A leucine on a loop, flanked by glutamates and aspartates, marks this site on a bacterial ferredoxin. The binder is an antibody Fv. All structures and changes in binding described here come from computation, not measurement.

Target sequence: MPKITLLKDDKEYILDAEIGENILEIALANDIEIQHNCGGVCACSTCHIHVLDGMENLSELTDEEEEQLDEAWDLSLDSRLSCQCVVSGDAKVKVIN

Starting binder: VH: QVQLVQSGAEVKKPGSSVKVSCKASGGSFSVSVISWVRQAPGQGLEWMGWIFVLYDSTNYAQKFQGRVIITADESSNTAYMELNSLKSEDTAVYYCAKERLHRSVGPIRTITFFIHIWGQGTMVTVSS VL: DIVLTQTPLSLPVSLGDQASISCRSSQSLLDSDGNNWLHWYLQKPGQSPKLLIYKASNRESGVPDRFSGSGSGTDFTLKISRVEAEDLGVYFCSQSLENSPYTFGAGTKLELK

Co-folded model of the target and the binder:
Amino acid sequence: MPKITLLKDDKEYILDAEIGENILEIALANDIEIQHNCGGVCACSTCHIHVLDGMENLSELTDEEEEQLDEAWDLSLDSRLSCQCVVSGDAKVKVIN
Amino acid sequence: QVQLVQSGAEVKKPGSSVKVSCKASGGSFSVSVISWVRQAPGQGLEWMGWIFVLYDSTNYAQKFQGRVIITADESSNTAYMELNSLKSEDTAVYYCAKERLHRSVGPIRTITFFIHIWGQGTMVTVSS
Amino acid sequence: DIVLTQTPLSLPVSLGDQASISCRSSQSLLDSDGNNWLHWYLQKPGQSPKLLIYKASNRESGVPDRFSGSGSGTDFTLKISRVEAEDLGVYFCSQSLENSPYTFGAGTKLELK
């Protein structure tokens, strides 16, 4: 079972995940808020996270995800949209807001 | 949304230099790649170089190596292109453009990019 | 440098016509991941270029579906199924293989007969 370490507001959460879930779903199922103004359909950039470790265990970026991230605040080279990050192994992420 | 606003038109004498500014709004300037492309009147487009702001890393077209300096100032979200030793054939509209990144997540992580958003252009006229 | 050859250089049309523009590259633009680093831009009179199609066939957000891109390797085509007045201008193909140097085709001017 993948372990997802999620950092938000200087707190660390270690969450159990199933392969095939995305980071947004995992966070919400554990009552951890990540903004998702478009409802998780890759039509906004509010579910922005930084991937600190385990990027190779997340699904490939699509052109749609890159397009939405291009407008994101606090963008880094490790930025992803949590709704587009389908988990296949352990990862560590930071919620940006 | 990302917008690029460039400095105004300039008239220059041969042998002088010009420095064109490109102010970005929206998005995150610190991880941006900014290209400079020029277009002589009635002609096609000619890439001059880019800067990857995060790394302060530049790449120049061979034709301009030694004459062009591309810089960025993160505090003002502004990129600059300076072209030295101006000649009449440097008369052109100069565009800045922001690239869109394409990142791979596999075992070998790569970053490729292509021009996405263009500034409005800056006319530089070189005449005696 | 990679040379991009556009044909035709001038394309007179009537509104409602189909239009087809070719871009041929002096070397393959297909990378090992299967991406073709060939892009199409439209420059309307008095304006800066705007992205239409990226990576050969991907339509940029907001671009009408009457625009389509196709091709791979060295031969690429931009098609407009029904030309509208707002489509007039100069079309450029461009390549960004390996991030530099970028090169552009000479342009195809789409204009009314």
């Amino acid at each position: 079972m993948p372990k997802i370490t999620l950092l938000k507001d200087d707190k660390e959460y270690i969450l159990d995940a199933e392969i095939g879930e995305n980071i947004l779903e995992i966070a919400l199922a554990n009552d951890i808020e990540i903004q998702h103004n478009c409802g998780g359909v890759c039509a906004c950039s509010t579910c922005h996270i930084h991937v600190l470790d385990g990027m190779e265990n997340l699904s490939e970026l699509t052109d749609e995800e890159e397009e939405q991230l291009d407008e994101a605040w606090d963008l880094s080279l490790d930025s992803r949209l949590s709704c587009q990050c389908v988990v296949s192994g352990d990862a560590k992420v930071k919620v940006i807001n | 949304q990302v917008q690029l606003v460039q400095s105004g038109a300039e008239v220059k004498k041969p042998g002088s230099s010009v420095k064109v500014s490109c102010k970005a709004s929206g998005g995150s300037f610190s991880v941006s790649v900014i290209s400079w492309v020029r277009q002589a009147p009635g002609q096609g487009l000619e890439w001059m170089g880019w800067i990857f702001v995060l790394y302060d890393s530049t790449n120049y077209a061979q034709k301009f190596q030694g004459r062009v300096i591309i810089t960025a100032d993160e505090s003002s979200n502004t990129a600059y292109m300076e072209l030295n030793s101006l000649k009449s054939e440097d008369t052109a509209v100069y565009y800045c453009a922001k690239e869109r990144l394409h990142r791979s997540v596999g075992p070998i992580r790569t970053i490729t990019f292509f021009i996405h958003i263009w500034g409005q252009g800056t006319m530089v006229t070189v005449s005696s | 440098d990679i040379v991009l050859t556009q044909t035709p250089l001038s394309l007179p049309v009537s509104l409602g016509d189909q239009a087809s523009i070719s871009c041929r590259s002096s070397q393959s633009l297909l990378d090992s991941d299967g991406n073709n680093w060939l892009h199409w831009y439209l420059q309307k009179p008095g304006q800066s270029p705007k992205l239409l199609i990226y990576k050969a066939s991907n339509r940029e957000s907001g671009v009408p579906d009457r625009f389509s891109g196709s091709g791979s390797g060295t031969d690429f085509t931009l098609k407009i199924s029904r030309v509208e007045a707002e489509d007039l201008g100069v079309y450029f193909c461009s390549q960004s293989l390996e991030n530099s140097p970028y090169t552009f085709g000479a342009g195809t001017k789409l204009e009314l007969k």

H: and L: mark the binder's heavy and light chains, each numbered sequentially, and target residues have no prefix. Each variant is made from, and compared with, the parent sequence, meaning the best design so far.

## Variant 1

Is binding gained or reduced with H:Val31Lys/H:Tyr55Leu/H:Arg103Leu?

Result: Predicted binding is sharply reduced. In the parent sequence, H:Val31 rests against Leu75 and Ser76, and H:Tyr55 against Leu77. H:Arg103, in CDR-H3, forms a salt bridge with Glu66 and hydrogen bonds to the Leu77 and Ser79 backbone. A leucine side chain can do neither, which may contribute, but the variant cannot be placed reliably.

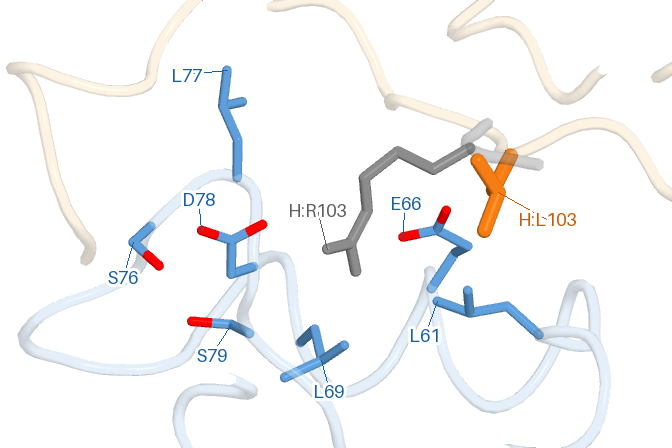
H:Arg103Leu overlaid on the parent pose near Glu66, Leu77 and Ser79, with the old side chain gray, the new orange and target residues blue. Each close-up shows one of several predicted models, with close polar atoms joined by dashes; only those that persist from model to model count as bonds in the text.

## Variant 2

With H:His116Phe/L:Tyr54Gln/L:Glu60Ala, does the binder become less sticky toward the target?

Result: No, it is predicted to become stickier. H:Phe116 lies against Asp70, where histidine made a hydrogen bond, and Asp70's salt bridge passes from H:Lys98 to H:Arg100. L:Gln54 only grazes Asp63, which loses the tyrosine's packing but gains a hydrogen bond from L:Asn58. L:Glu60Ala removes a framework negative charge near Glu67, plausibly easing repulsion. All three substitutions carry forward.

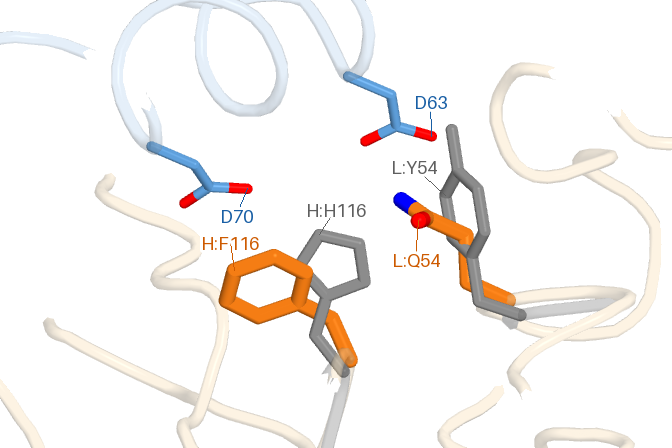
H:His116Phe and L:Tyr54Gln with Asp63 and Asp70.

## Variant 3

True or false: H:Leu54Asn/H:Tyr55His strengthens binding to the target.

Result: False; modelled binding gets weaker. Both original CDR-H2 residues press against Leu77. Asparagine keeps that contact, while histidine hardly reaches it. More polar surroundings probably suit this hydrophobic side chain less well.

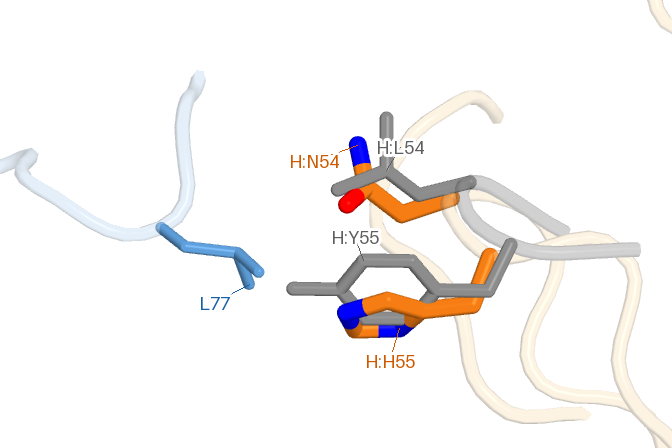
H:Leu54Asn/H:Tyr55His with Leu77.

## Variant 4

Suppose H:Ser28Ala/H:His102Asn/H:Val105Ile were present. Would this be a poorer binder?

Result: Yes, a far poorer one in the prediction, with no dependable pose. Alanine lacks the hydroxyl of H:Ser28, a CDR-H1 residue that hydrogen-bonds to the backbone of Ala72, Asp74 and Leu75. Isoleucine adds bulk where H:Val105 meets Met55, Ser59 and Glu60. Either could matter, whereas H:His102 only brushes Glu66.

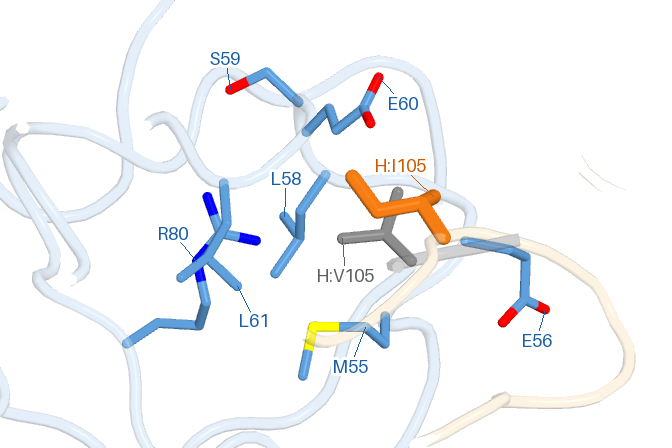
H:Val105Ile with Met55, Ser59 and Glu60.

## Variant 5

What is the expected affinity change for H:Leu101Phe/H:Ser104Thr?

Result: An increase is expected. In CDR-H3, H:Leu101 scarcely reaches Glu66 and Leu77, but phenylalanine settles against Leu77. Threonine, like serine, only skims Glu60, so added hydrophobic contact is a plausible explanation, though neither substitution is tested alone. Both enter the parent sequence.

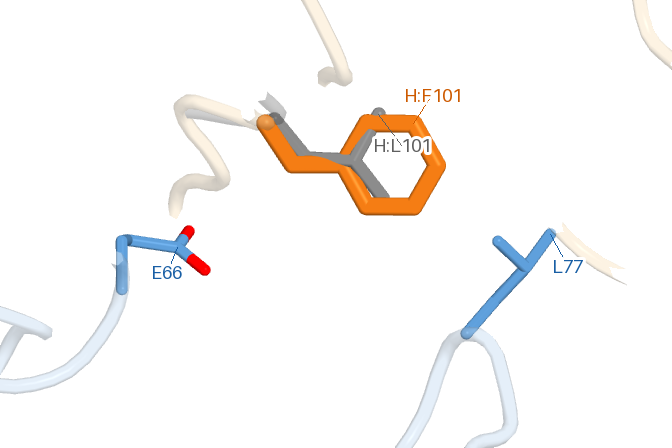
H:Leu101Phe with Glu66 and Leu77.

## Variant 6

Is binding gained or reduced with H:Gly27Ser/H:Arg100Tyr/H:Arg103Lys?

Result: Computed binding is greatly reduced, and the complex is uncertain. Tyrosine cannot keep H:Arg100's salt bridge with Asp70. Lysine retains H:Arg103's charge but may not span Glu66 and the nearby backbone as arginine does. Serine adds a side chain where H:Gly27 skirts Asp70 through Trp73.

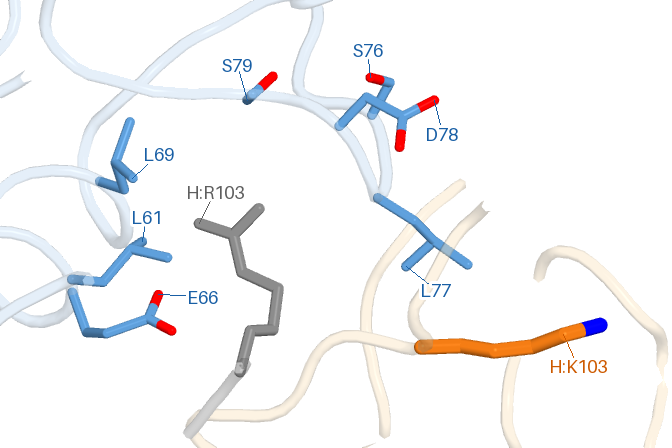
H:Arg103Lys overlaid on the parent pose near Glu66, Leu77 and Ser79.

## Variant 7

With H:Phe116Leu/L:Ser61Ile, does the binder become less sticky?

Result: Yes, it is predicted to be much less sticky. The aromatic ring against Asp70 goes, as does the hydroxyl of framework residue L:Ser61, which hydrogen-bonds to Glu67. Either loss could be responsible, and the new contacts cannot be established.

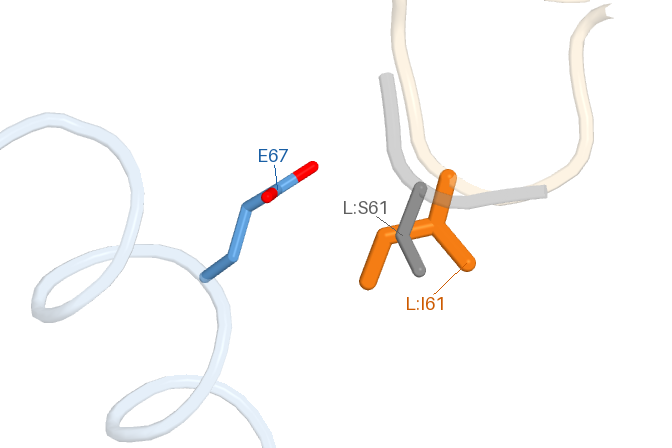
L:Ser61Ile with Glu67.

## Variant 8

True or false: H:Gly27Leu/L:Lys55Arg/L:Ser61Ala strengthens binding.

Result: False; predicted binding gets far weaker, with no clear placement. Arginine could in principle preserve L:Lys55's salt bridge from CDR-L2 to Asp63. However, alanine cannot replace L:Ser61's side-chain bond to Glu67, and leucine may crowd the stretch from Asp70 to Trp73.

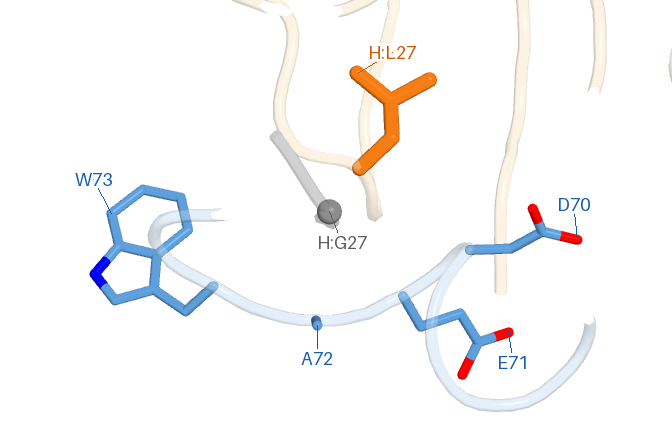
H:Gly27Leu with Asp70, Glu71, Ala72 and Trp73.

## Variant 9

Suppose H:His102Gly/H:Val105Ile/H:Ile111Pro were present. Would the binder be poorer?

Result: Yes, much poorer as modelled. In the parent sequence, H:Ile111 contacts Leu77, H:Val105 meets Met55 and Glu60, and H:His102 is peripheral. Glycine and proline could reshape CDR-H3, although there is no trustworthy structure to confirm this.

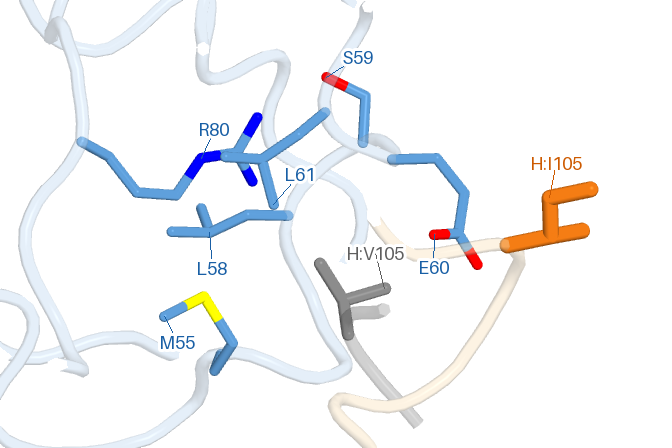
H:Val105Ile overlaid on the parent pose near Met55 and Glu60.

## Variant 10

What is the expected affinity change for H:Gly27Trp/H:Ser28Lys/H:Arg109Asn?

Result: A large decrease is expected, and the pose is unresolved. Bulky residues replace small ones beside the backbone around Ala72, where they may not fit. Neutral asparagine also cannot maintain H:Arg109's salt bridge with Asp78.

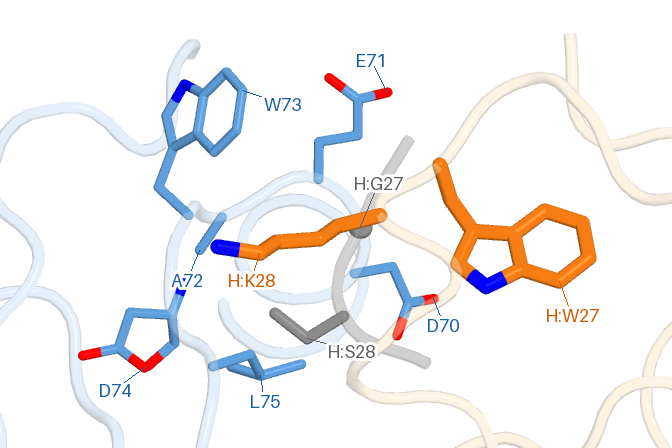
H:Gly27Trp/H:Ser28Lys with Asp70 through Leu75.

## Variant 11

Is binding gained or reduced with H:Val31His/H:Leu54Phe/H:Val105Ile?

Result: Predicted binding is heavily reduced. Each substitution enlarges a residue already touching the target: H:Val31 at Leu75, H:Leu54 at Leu77, and H:Val105 at Met55 and Glu60. Crowding is plausible, but no convincing complex emerges to show it.

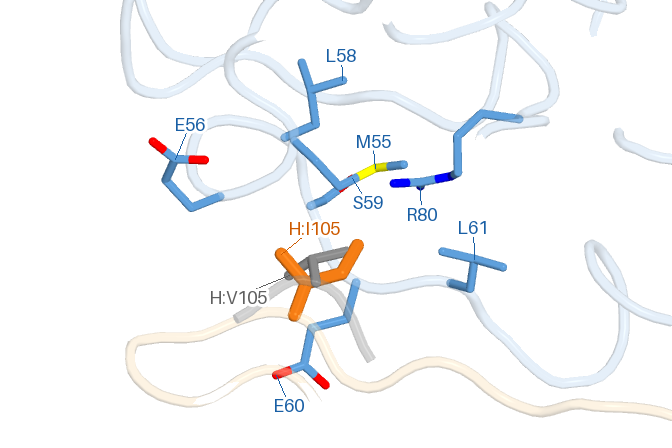
H:Val105Ile with Met55, Glu56 and Glu60.

## Variant 12

With H:Gly26Arg/H:Phe52Tyr/H:Gly106Arg, does the binder become less sticky?

Result: Yes, far less sticky by computation, with no settled pose. The old contacts explain little: H:Gly26 has no lasting partner, H:Phe52 grazes Leu77, and H:Gly106 grazes Glu60. Adding positive charge is apparently no guarantee of improvement, even against an acidic surface.

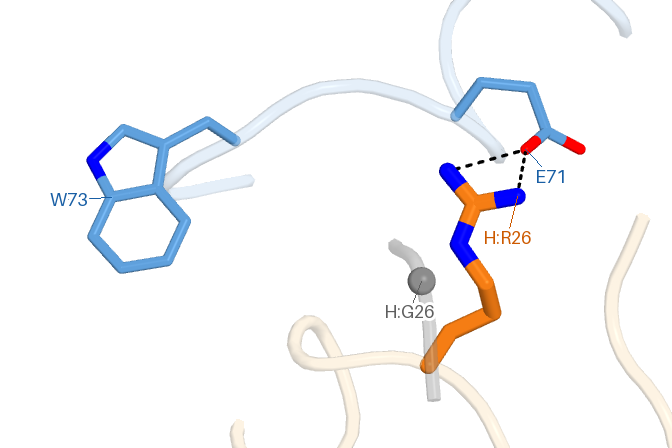
H:Gly26Arg with Glu71 and Trp73.

## Variant 13

True or false: H:Ser28Met/H:Phe116His strengthens binding.

Result: False; modelled binding gets much weaker, leaving the new contacts unknown. Methionine is larger than H:Ser28 and offers no hydroxyl to the target backbone, while histidine replaces the phenyl ring against Asp70. The starting binder docks with that histidine, which casts suspicion on methionine without isolating it.

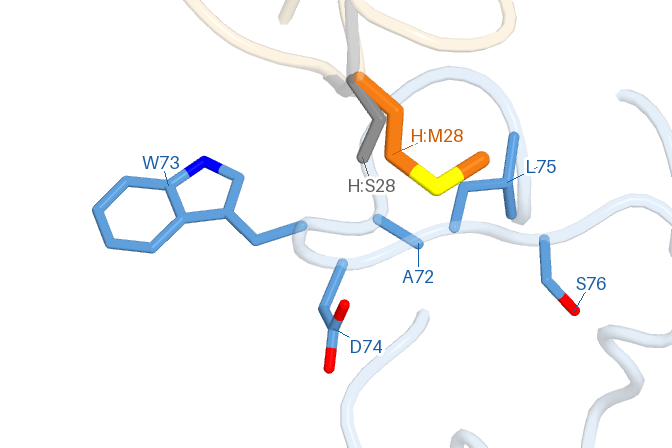
H:Ser28Met overlaid on the parent pose near Ala72, Asp74 and Leu75.

## Variant 14

Suppose H:Phe101Leu/H:Phe116Ala/L:Gln54Tyr were present. Would this be a poorer binder?

Result: Yes, it is predicted to be poorer. H:Leu101 loses most of the contact with Leu77, and H:Ala116 no longer holds Asp70. L:Tyr54 again lies against Asp63, but L:Asn58's hydrogen bond there disappears. Salt bridges gained from H:Lys98 to Asp70 and H:Arg100 to Glu67 seemingly fail to compensate.

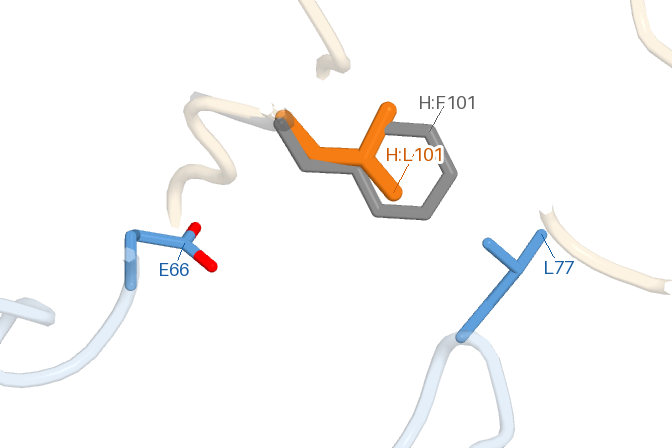
H:Phe101Leu with Glu66 and Leu77.

## Variant 15

What is the expected affinity change for H:Tyr55Leu/H:Val105Ile?

Result: A steep decrease is expected, without a reliable structure. Leucine removes an aromatic ring from beside Leu77, and isoleucine adds bulk at Met55 and Glu60. Both appear in earlier losing variants, but never alone, so their effects remain entangled.

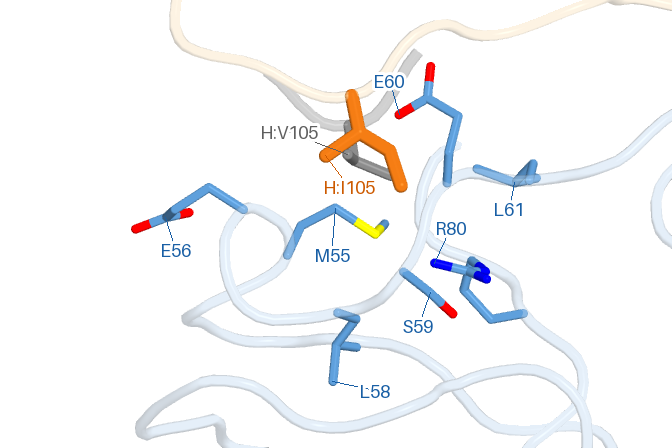
H:Val105Ile with Met55, Glu60 and Arg80.

## Variant 16

Is binding gained or reduced with H:Ser28Asn/H:Arg100Tyr/H:Thr104Gly?

Result: Computed binding is severely reduced, and the binder's position is unclear. Asparagine can form hydrogen bonds but may not fit H:Ser28's place against the target backbone. Tyrosine again removes the charge paired with Asp70. H:Thr104 hardly contacts Glu60, though glycine could loosen its loop.

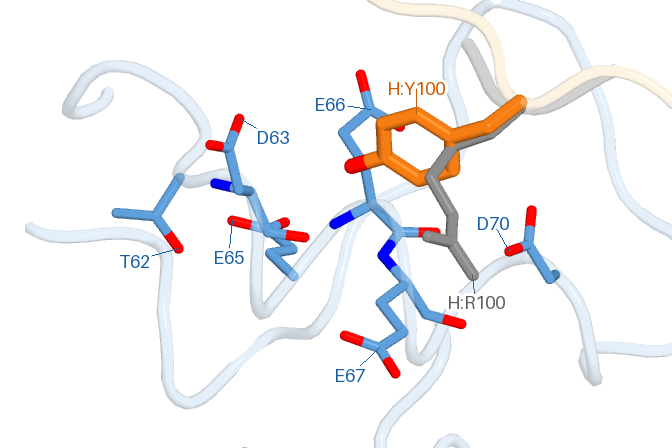
H:Arg100Tyr overlaid on the parent pose near Glu67 and Asp70.

## Variant 17

With H:Ser32Ala/H:Leu54Ile/H:Val105Ala, does the binder become less sticky?

Result: No, it is predicted to become stickier. H:Ala105 keeps valine's contacts with Met55 and Glu60, and its backbone gains hydrogen bonds to Glu60 and the Glu56 backbone. The H:Gly106 backbone also bonds to Glu60, suggesting that a smaller side chain lets the loop sit closer. H:Ile54 largely withdraws from Leu77 while H:Val31 reaches it, and H:Ala32, like serine, has no lasting contact. All three substitutions are kept, with credit undivided.

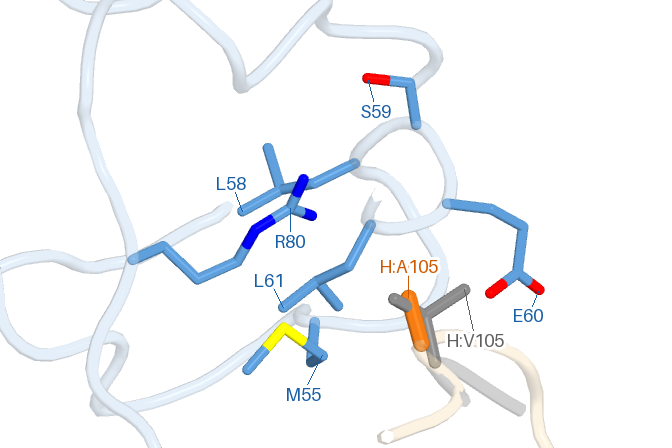
H:Val105Ala with Met55 and Glu60.

## What does this target want from a binder?

Variant 17, which inherits the substitutions of variants 2 and 5, is the best design and is predicted to bind far better than the start.

Final binder: VH: QVQLVQSGAEVKKPGSSVKVSCKASGGSFSVAVISWVRQAPGQGLEWMGWIFVIYDSTNYAQKFQGRVIITADESSNTAYMELNSLKSEDTAVYYCAKERFHRTAGPIRTITFFIFIWGQGTMVTVSS VL: DIVLTQTPLSLPVSLGDQASISCRSSQSLLDSDGNNWLHWYLQKPGQSPKLLIQKASNRASGVPDRFSGSGSGTDFTLKISRVEAEDLGVYFCSQSLENSPYTFGAGTKLELK

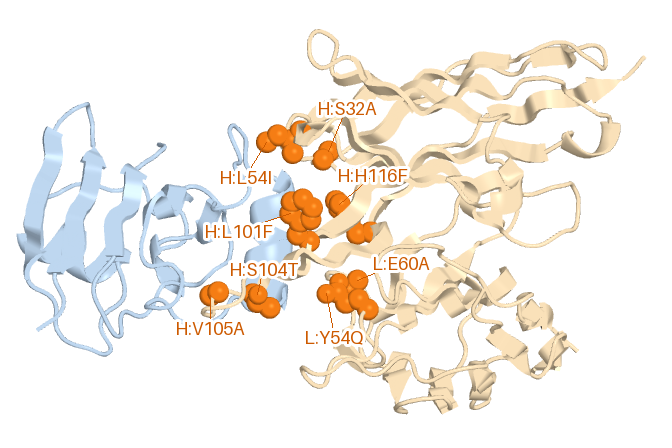
The final complex, with the target pale blue, the binder pale orange and side chains that differ from the start as orange spheres.

The predictions favor hydrophobic and aromatic side chains around Leu77, supplied by H:Val31, H:Phe52, H:Tyr55, H:Phe101 and H:Ile111. They also favor well-placed positive charges: H:Arg103 at Glu66, H:Arg100 at Asp70, H:Arg109 at Asp78 and L:Lys55 at Asp63. H:Phe116 adds a ring against Asp70, while L:Asn58 and L:Ser61 offer hydrogen bonds to Asp63 and Glu67. Near the target backbone, small residues fare best, namely H:Gly27, H:Ser28 and H:Ala105.

The predictions argue against enlarging those small residues, replacing the paired arginines, removing aromatic contacts with Leu77 or leaving a negative charge near Glu67. Because every variant combines substitutions, each of these preferences is an inference.